Scientist: Our target is a bacterial HNH endonuclease: MSNFDNQQVKRVSEFVQKYMRDNKIDKMSADECAEILASNGILSNTVGPKPGFNFRQMLRDGRDGIIDLVDGAYQVRPKAKWIIFNNPNKKTSP

The starting binder is a nanobody: QVQLVESGGGVVQTGDSLMLSCTVSGHTFSSNPMGWFRQTPRKQREFVAAILPGGSITIYGNSVKGRFTVSRDNAKNMVYLRMNSLKPEDTAVYFCAVGRKNSPILELPKSYAYWGQGTQVTVSS

Co-folded model of the target and the binder:
Amino acid sequence: MSNFDNQQVKRVSEFVQKYMRDNKIDKMSADECAEILASNGILSNTVGPKPGFNFRQMLRDGRDGIIDLVDGAYQVRPKAKWIIFNNPNKKTSP
Amino acid sequence: QVQLVESGGGVVQTGDSLMLSCTVSGHTFSSNPMGWFRQTPRKQREFVAAILPGGSITIYGNSVKGRFTVSRDNAKNMVYLRMNSLKPEDTAVYFCAVGRKNSPILELPKSYAYWGQGTQVTVSS
């Protein structure tokens, strides 16, 4: 069971993708995403033992199939760091 | 019914270039990552390349980085692998595959839902 739902995943996904498009960023680390999400009131970055834990838990829950995966989130190989890629075909949220 | 059909394989010489094509039919997968894998007898399937939705972000296995280029044409529902500077070690059956939307680990074969039958590439010394 996840502390997140698919509406939160959708909000997170749309915000991160818009941020990357607006700033012409190709990819972001999980820690970078966690910081911008918290700075904009989308997802708290103070949950758990260190910054980035909350966003990475959302990523892990998506990988485990409990919720939808954050858009653009990939690991190249097992246990690699998470990278969130800009997906230019995704729709822009207002 | 989803089908992936690879083409463009053959016998080439060391140093040659070759382009593989993958035609996907039965559904449109413009929102899915697409991958290329290869396999030799007695070895596990090796990750070669992946291309993310939208077509501008590509990922390569270490053994092919700098030599191979993956691309996609979502309008034609096709994926391509251009292979330059081929070596005998590149000899394998090459498979294209459709990635699952919720399986983020691109090098793992189990992240891919549909597979082609494969096309043989043989690189002579």
């Amino acid at each position: 069971m996840s502390n997140f739902d698919n509406q939160q995943v959708k909000r997170v996904s749309e915000f991160v993708q818009k941020y990357m498009r607006d700033n012409k960023i190709d990819k972001m680390s999980a820690d970078e995403c966690a910081e911008i999400l918290a700075s904009n009131g989308i997802l708290s970055n103070t949950v758990g033992p260190k910054p980035g834990f909350n966003f990475r838990q959302m990523l892990r829950d998506g990988r485990d199939g409990i919720i939808d995966l954050v858009d653009g989130a990939y690991q190249v190989r097992p246990k690699a760091k998470w990278i969130i890629f800009n997906n230019p075909n995704k729709k822009t949220s207002p | 019914q989803v089908q992936l059909v690879e083409s463009g394989g053959g016998v080439v010489q060391t140093g040659d270039s070759l382009m593989l094509s993958c035609t996907v039919s039965g559904h449109t997968f413009s929102s899915n990552p697409m991958g290329w894998f290869r396999q030799t007898p007695r070895k596990q399937r090796e990750f070669v390349a992946a291309i993310l939705p939208g077509g501008s972000i590509t990922i390569y296995g270490n053994s092919v980085k700098g030599r191979f280029t993956v691309s996609r044409d979502n309008a034609k529902n096709m994926v391509y692998l251009r292979m330059n500077s081929l070596k005998p070690e590149d000899t394998a059956v090459y498979f294209c595959a459709v990635g699952r939307k919720n399986s983020p680990i691109l090098e793992l074969p189990k992240s891919y839902a549909y597979w082609g039958q494969g096309t043989q590439v043989t690189v002579s010394s």

How does it sit?

Colleague: Numbering each chain sequentially, binder CDR3 residues 104 to 108 run along target Q75 to P78, forming backbone hydrogen bonds. CDR1 and CDR2 cover target Y74 and F85. Every structure and every gain, loss or tie in binding here is computed, not measured. Each variant is compared with the reference, the best design so far.

Scientist: What's the binding outcome of L52M, in CDR2?

Colleague: A predicted reduction. Leucine rests against target Y74 and F85, while the variant can't be placed reliably. Those rings may prefer a branched side chain to flexible methionine.

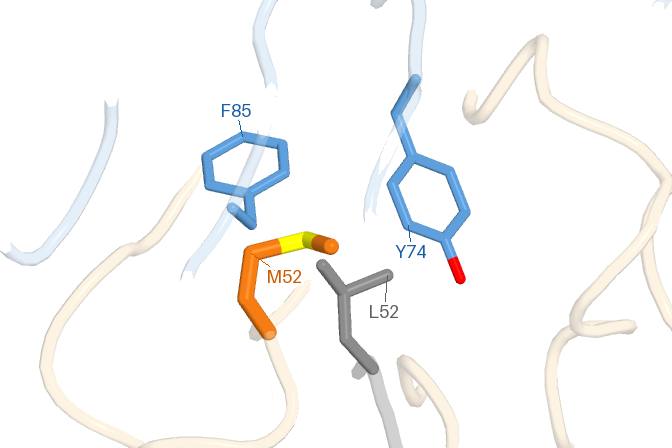
L52M beside target Y74 and F85, with the old side chain gray, the new orange and target residues blue. Throughout, dashed lines are the polar contacts of just the one model drawn; the text goes by what most predictions agree on, which may be fewer bonds.

Scientist: With E107Q, in CDR3, does the binder hold on any differently?

Colleague: Yes, it's predicted to lose hold badly. Glutamate hydrogen-bonds to target V76 through its backbone and lies against R77. Glutamine leaves the pose uncertain, suggesting that negative charge beside the arginine matters.

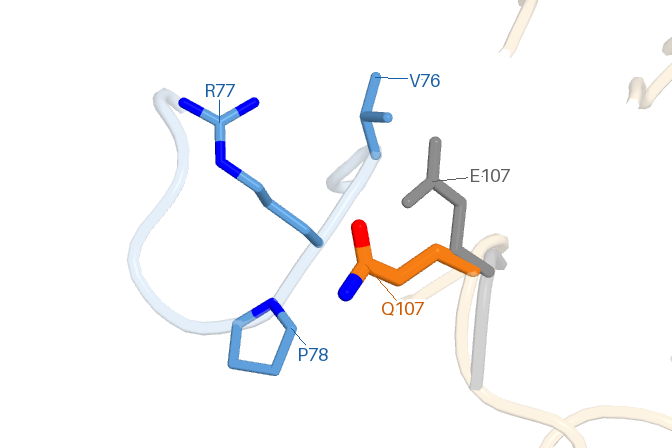
E107Q near target V76, R77 and P78.

Scientist: Up, down or flat for P104Y, in CDR3?

Colleague: Far down, in the prediction. Proline nestles among target R63, L69 and W82 and shares a backbone hydrogen bond with Q75. Tyrosine yields no dependable pose and may be too bulky.

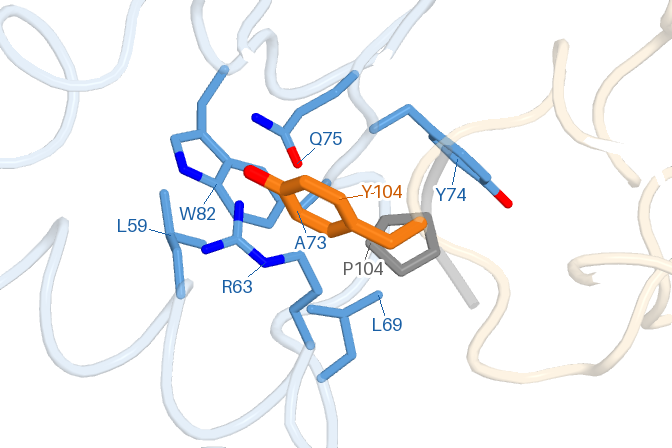
P104Y laid onto the earlier design's pose, near target R63, L69 and W82.

Scientist: Is P104V predicted to strengthen or weaken binding?

Colleague: To weaken it greatly, again without a settled pose. Valine is near proline's size, so the ring's restraint on the backbone may also count.

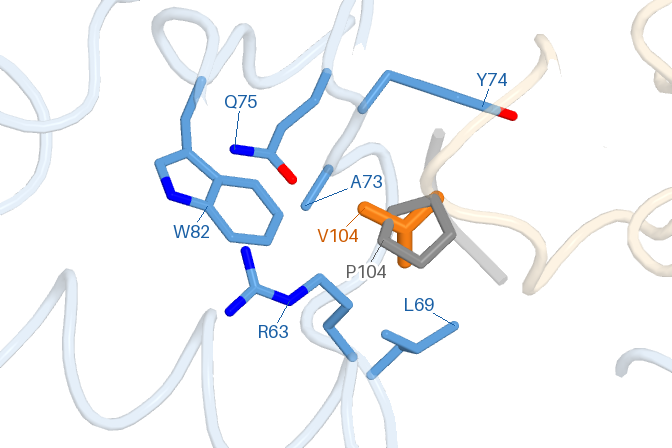
P104V near target R63, L69 and W82.

Scientist: Which direction does binding move with L52I, G55V and S56G together, in CDR2?

Colleague: Upward, by prediction, and this becomes the reference. Isoleucine keeps target Y74 and F85, valine reaches D26 where glycine had no steady partner, and binder I57 gains target K27. Position 56 has no lasting contact either way. The broader footprint may help, but no single mutation can be credited.

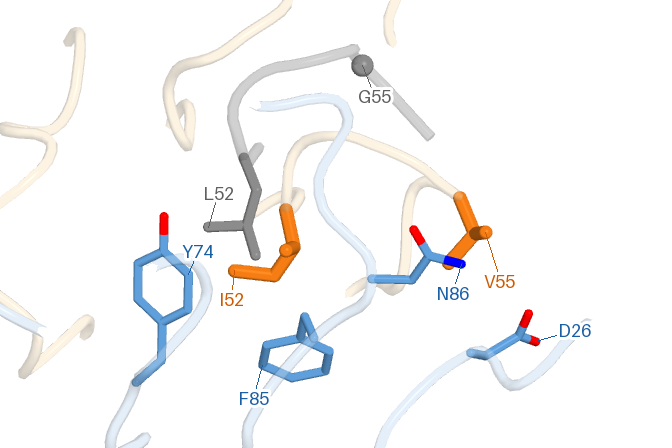
L52I and G55V with target D26, Y74, F85 and N86.

Scientist: In what direction, if any, would H27N in CDR1 move binding?

Colleague: It's predicted to stay put, so we keep histidine. That grazes target S93, and asparagine grazes P94; such glancing contacts probably contribute little.

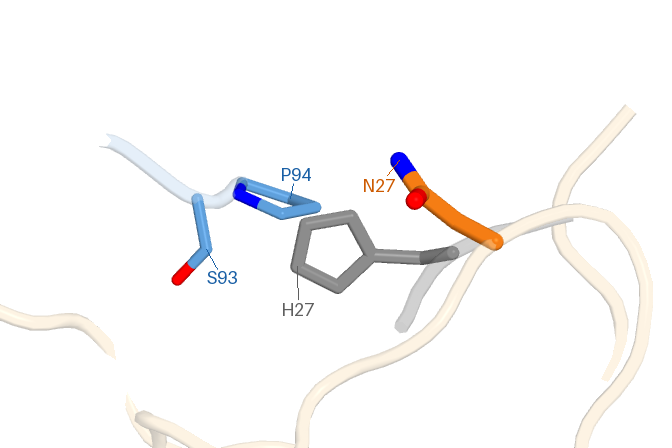
H27N near target S93 and P94.

Scientist: What's the outcome of N32F, also in CDR1?

Colleague: A predicted improvement, and the new reference. The contacts don't explain it: neither side chain steadily meets the target, and binder I57 loses target K27. Phenylalanine might support the binder's own loops.

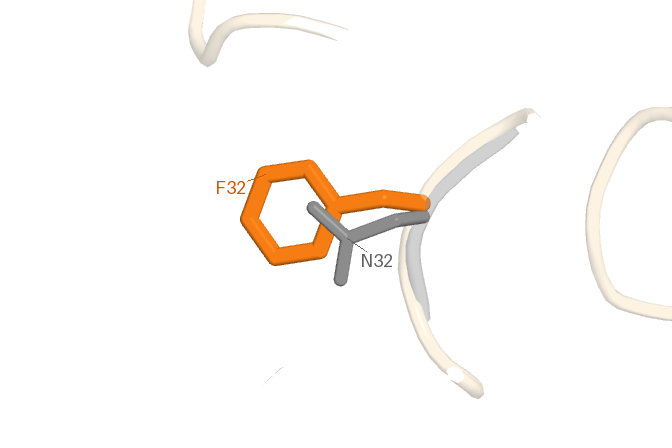
N32F, with no target residue close enough to draw.

Scientist: If we swap in G54A, in CDR2, does the hold change?

Colleague: Yes, the modelled hold weakens. Glycine skims target N86, N87 and P88; alanine skims F85, N86 and P88. The loop may need backbone angles that come easily only to glycine.

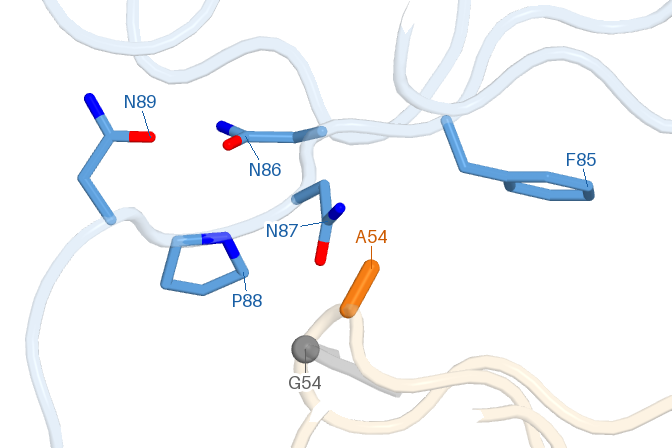
G54A beside target F85 to N89.

Scientist: Up, down or flat for P104K?

Colleague: Sharply down, as computed. The reference's proline now also contacts target Y74, while lysine leaves the placement unresolved. A long, positive side chain probably suits neither the hydrophobic residues there nor target R63.

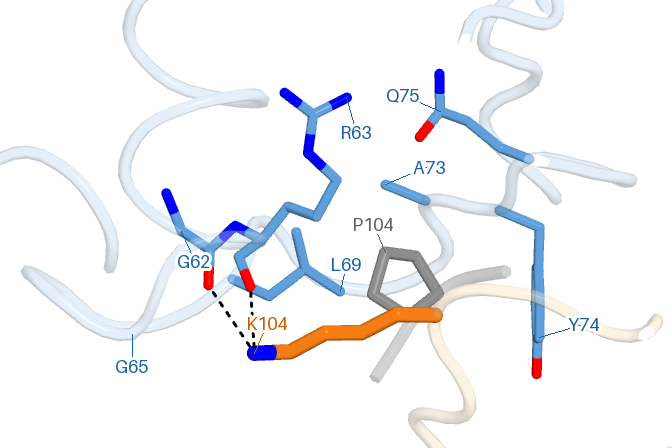
P104K near target R63, L69 and Y74.

Scientist: Are K101R, S103K and P104A together, in CDR3, predicted to strengthen or weaken binding?

Colleague: To weaken it greatly. Arginine newly brushes target T92, and lysine brushes Y74 as well as serine's L69. Alanine keeps L69, W82 and the Q75 bond but gives up R63 and Y74. Binder E107 loses a salt bridge with target R77, and binder L108 leaves target P78.

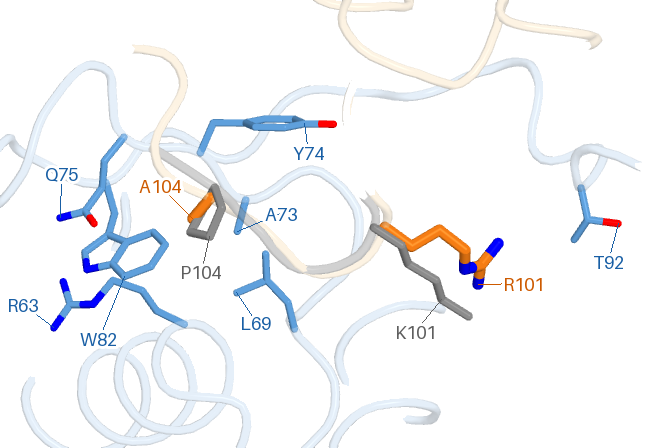
P104A and K101R with target R63, L69, W82 and T92.

Scientist: Which way does binding move with P104A alone?

Colleague: Steeply downward in the prediction, so this mutation is damaging by itself. Alanine retains only target W82 and the Q75 bond, and binder E107 no longer nestles against target V76. A methyl group seems too small to replace the ring.

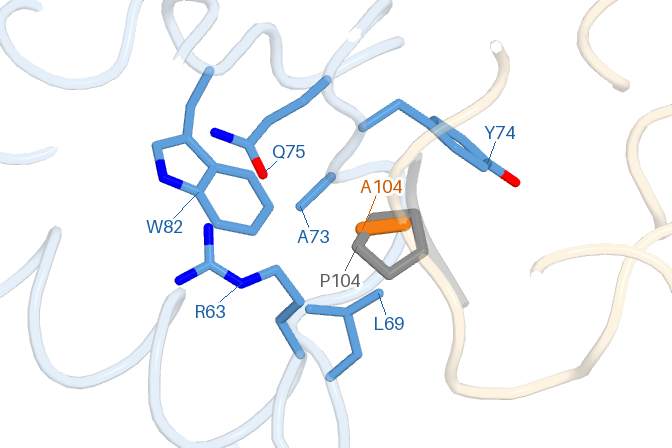
P104A near target L69, Q75 and W82.

Scientist: In what direction, if any, would P33V in CDR1 move binding?

Colleague: Upward, computationally, making it the reference. Both side chains meet target Y74, but binder I57 now reaches target D26 and K27, and binder L106 adds target V76. Valine may let the neighboring loops settle closer.

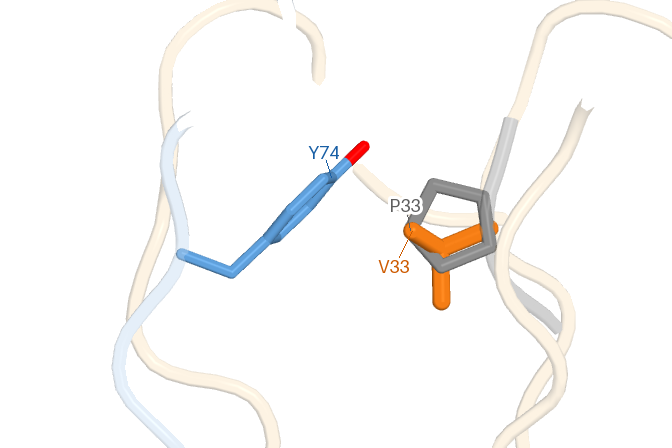
P33V beside target Y74.

Scientist: What's the outcome of P104V on this reference?

Colleague: A large predicted reduction. Valine now has a pose, keeping target R63, L69, W82 and the Q75 bond, but missing Y74. Binder I57 loses target K27, and binder N102 loses target L69. Similar bulk apparently can't replace proline's shape.

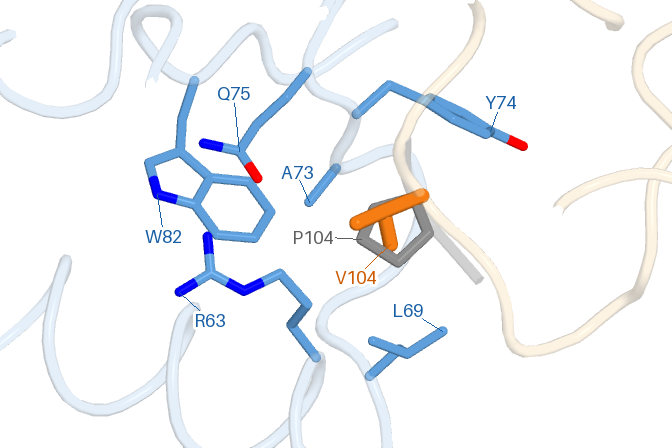
P104V among target R63, L69, Y74 and W82.

Scientist: With S103K alone, does the binder hold on differently?

Colleague: Not really; predicted binding is about the same, and serine stays. It only brushes target L69, and lysine finds no consistent partner, so this side chain seems peripheral.

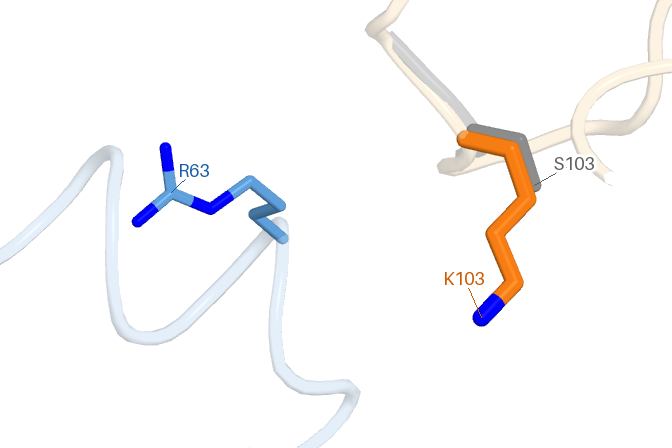
S103K near target R63.

Scientist: Up, down or flat for N102M, in CDR3?

Colleague: Far down, by prediction. Asparagine lies against target L69; methionine keeps that and adds D68, so lost contact isn't the explanation. Asparagine's polar amide may help shape the loop.

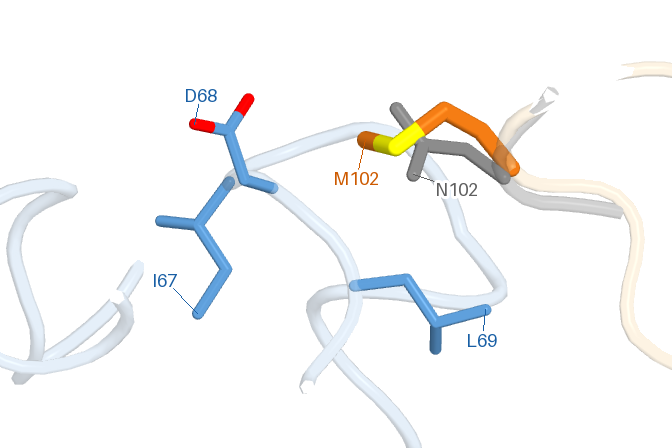
N102M beside target I67, D68 and L69.

Scientist: Are P104L, L106Q and E107L together predicted to strengthen or weaken binding?

Colleague: To weaken it severely, with no trustworthy pose. They remove the proline ring, the leucine against target Y74 and V76, and the charge paired with target R77. Any of these could contribute.

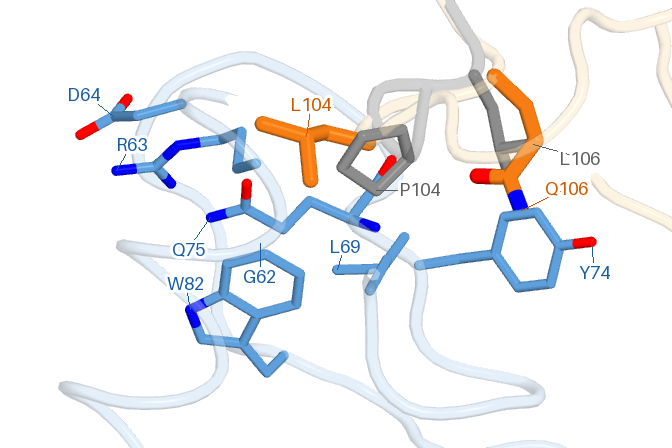
P104L and L106Q laid onto the earlier design's pose, near target R63, Y74 and W82.

Scientist: Which way does binding move with K101R, S103K and P104A on the current reference?

Colleague: Downward in the prediction, though less steeply than before. Position 101 has no steady partner, lysine skims target L69 and Y74, and alanine again surrenders R63 and Y74. Binder I59 gains target F85, while binder L108 loses target P78. Given its result alone, P104A is the likely cause.

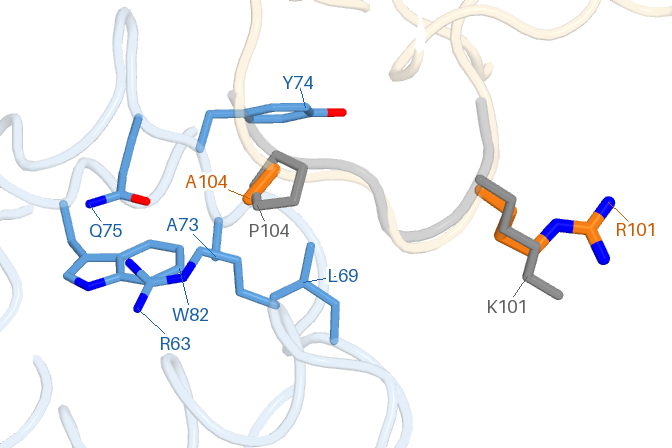
P104A and K101R, with target R63, L69, Y74 and W82.

Scientist: In what direction, if any, would P104T move binding?

Colleague: Far downward, as modelled. Threonine preserves target L69, W82 and the Q75 bond but loses R63 and Y74. Like the other replacements, it lacks the ring that seems to fit here.

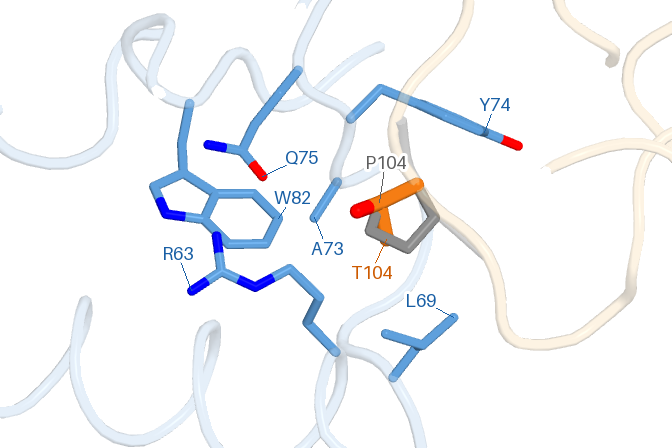
P104T among target R63, L69, Y74 and W82.

Scientist: What's the outcome of N102S?

Colleague: A predicted reduction. Serine only grazes target L69, where asparagine sits snugly. Since methionine also fares poorly, asparagine's combination of reach and polarity may be what matters.

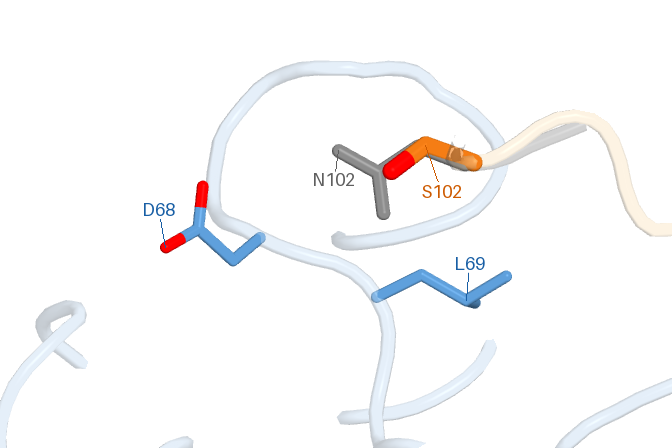
N102S near target D68 and L69.

Scientist: Which design comes out best?

Colleague: The one carrying N32F, P33V, L52I, G55V and S56G. It has a confidently modelled interface and is predicted to bind far better than the start.

Its sequence is: QVQLVESGGGVVQTGDSLMLSCTVSGHTFSSFVMGWFRQTPRKQREFVAAIIPGVGITIYGNSVKGRFTVSRDNAKNMVYLRMNSLKPEDTAVYFCAVGRKNSPILELPKSYAYWGQGTQVTVSS

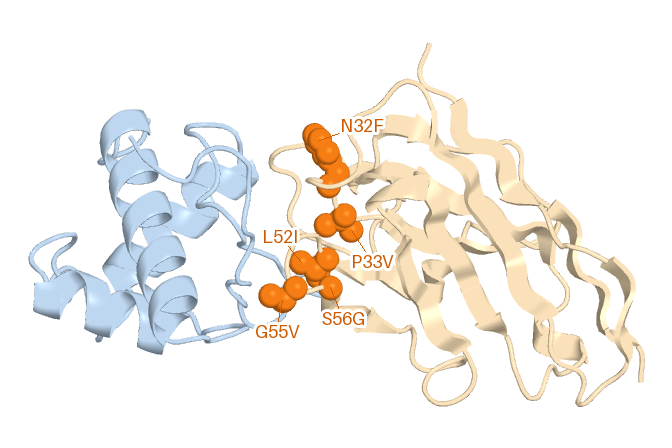
The final complex, with the target pale blue, the binder pale orange and the changed side chains as orange spheres.

Scientist: So what does this target want from a binder?

Colleague: The predictions favor a CDR3 that pairs its backbone with target Q75 and V76. They favor proline at binder 104, among target R63, L69, Y74 and W82, and glutamate at 107, facing target R77. Binder N102 meets target L69, while hydrophobic I105, L106 and L108 line the target's Y74 to P78 stretch.

In the other loops, they favor branched hydrophobic side chains: binder V33, I52, I57 and I59 over target Y74, V76 and F85, with binder V55 and I57 reaching target D26. Phenylalanine at binder 32 is favored despite having no steady contact.

They argue against replacing P104, neutralizing E107, putting methionine at 52 or 102, shortening 102 to serine, or adding a side chain at G54.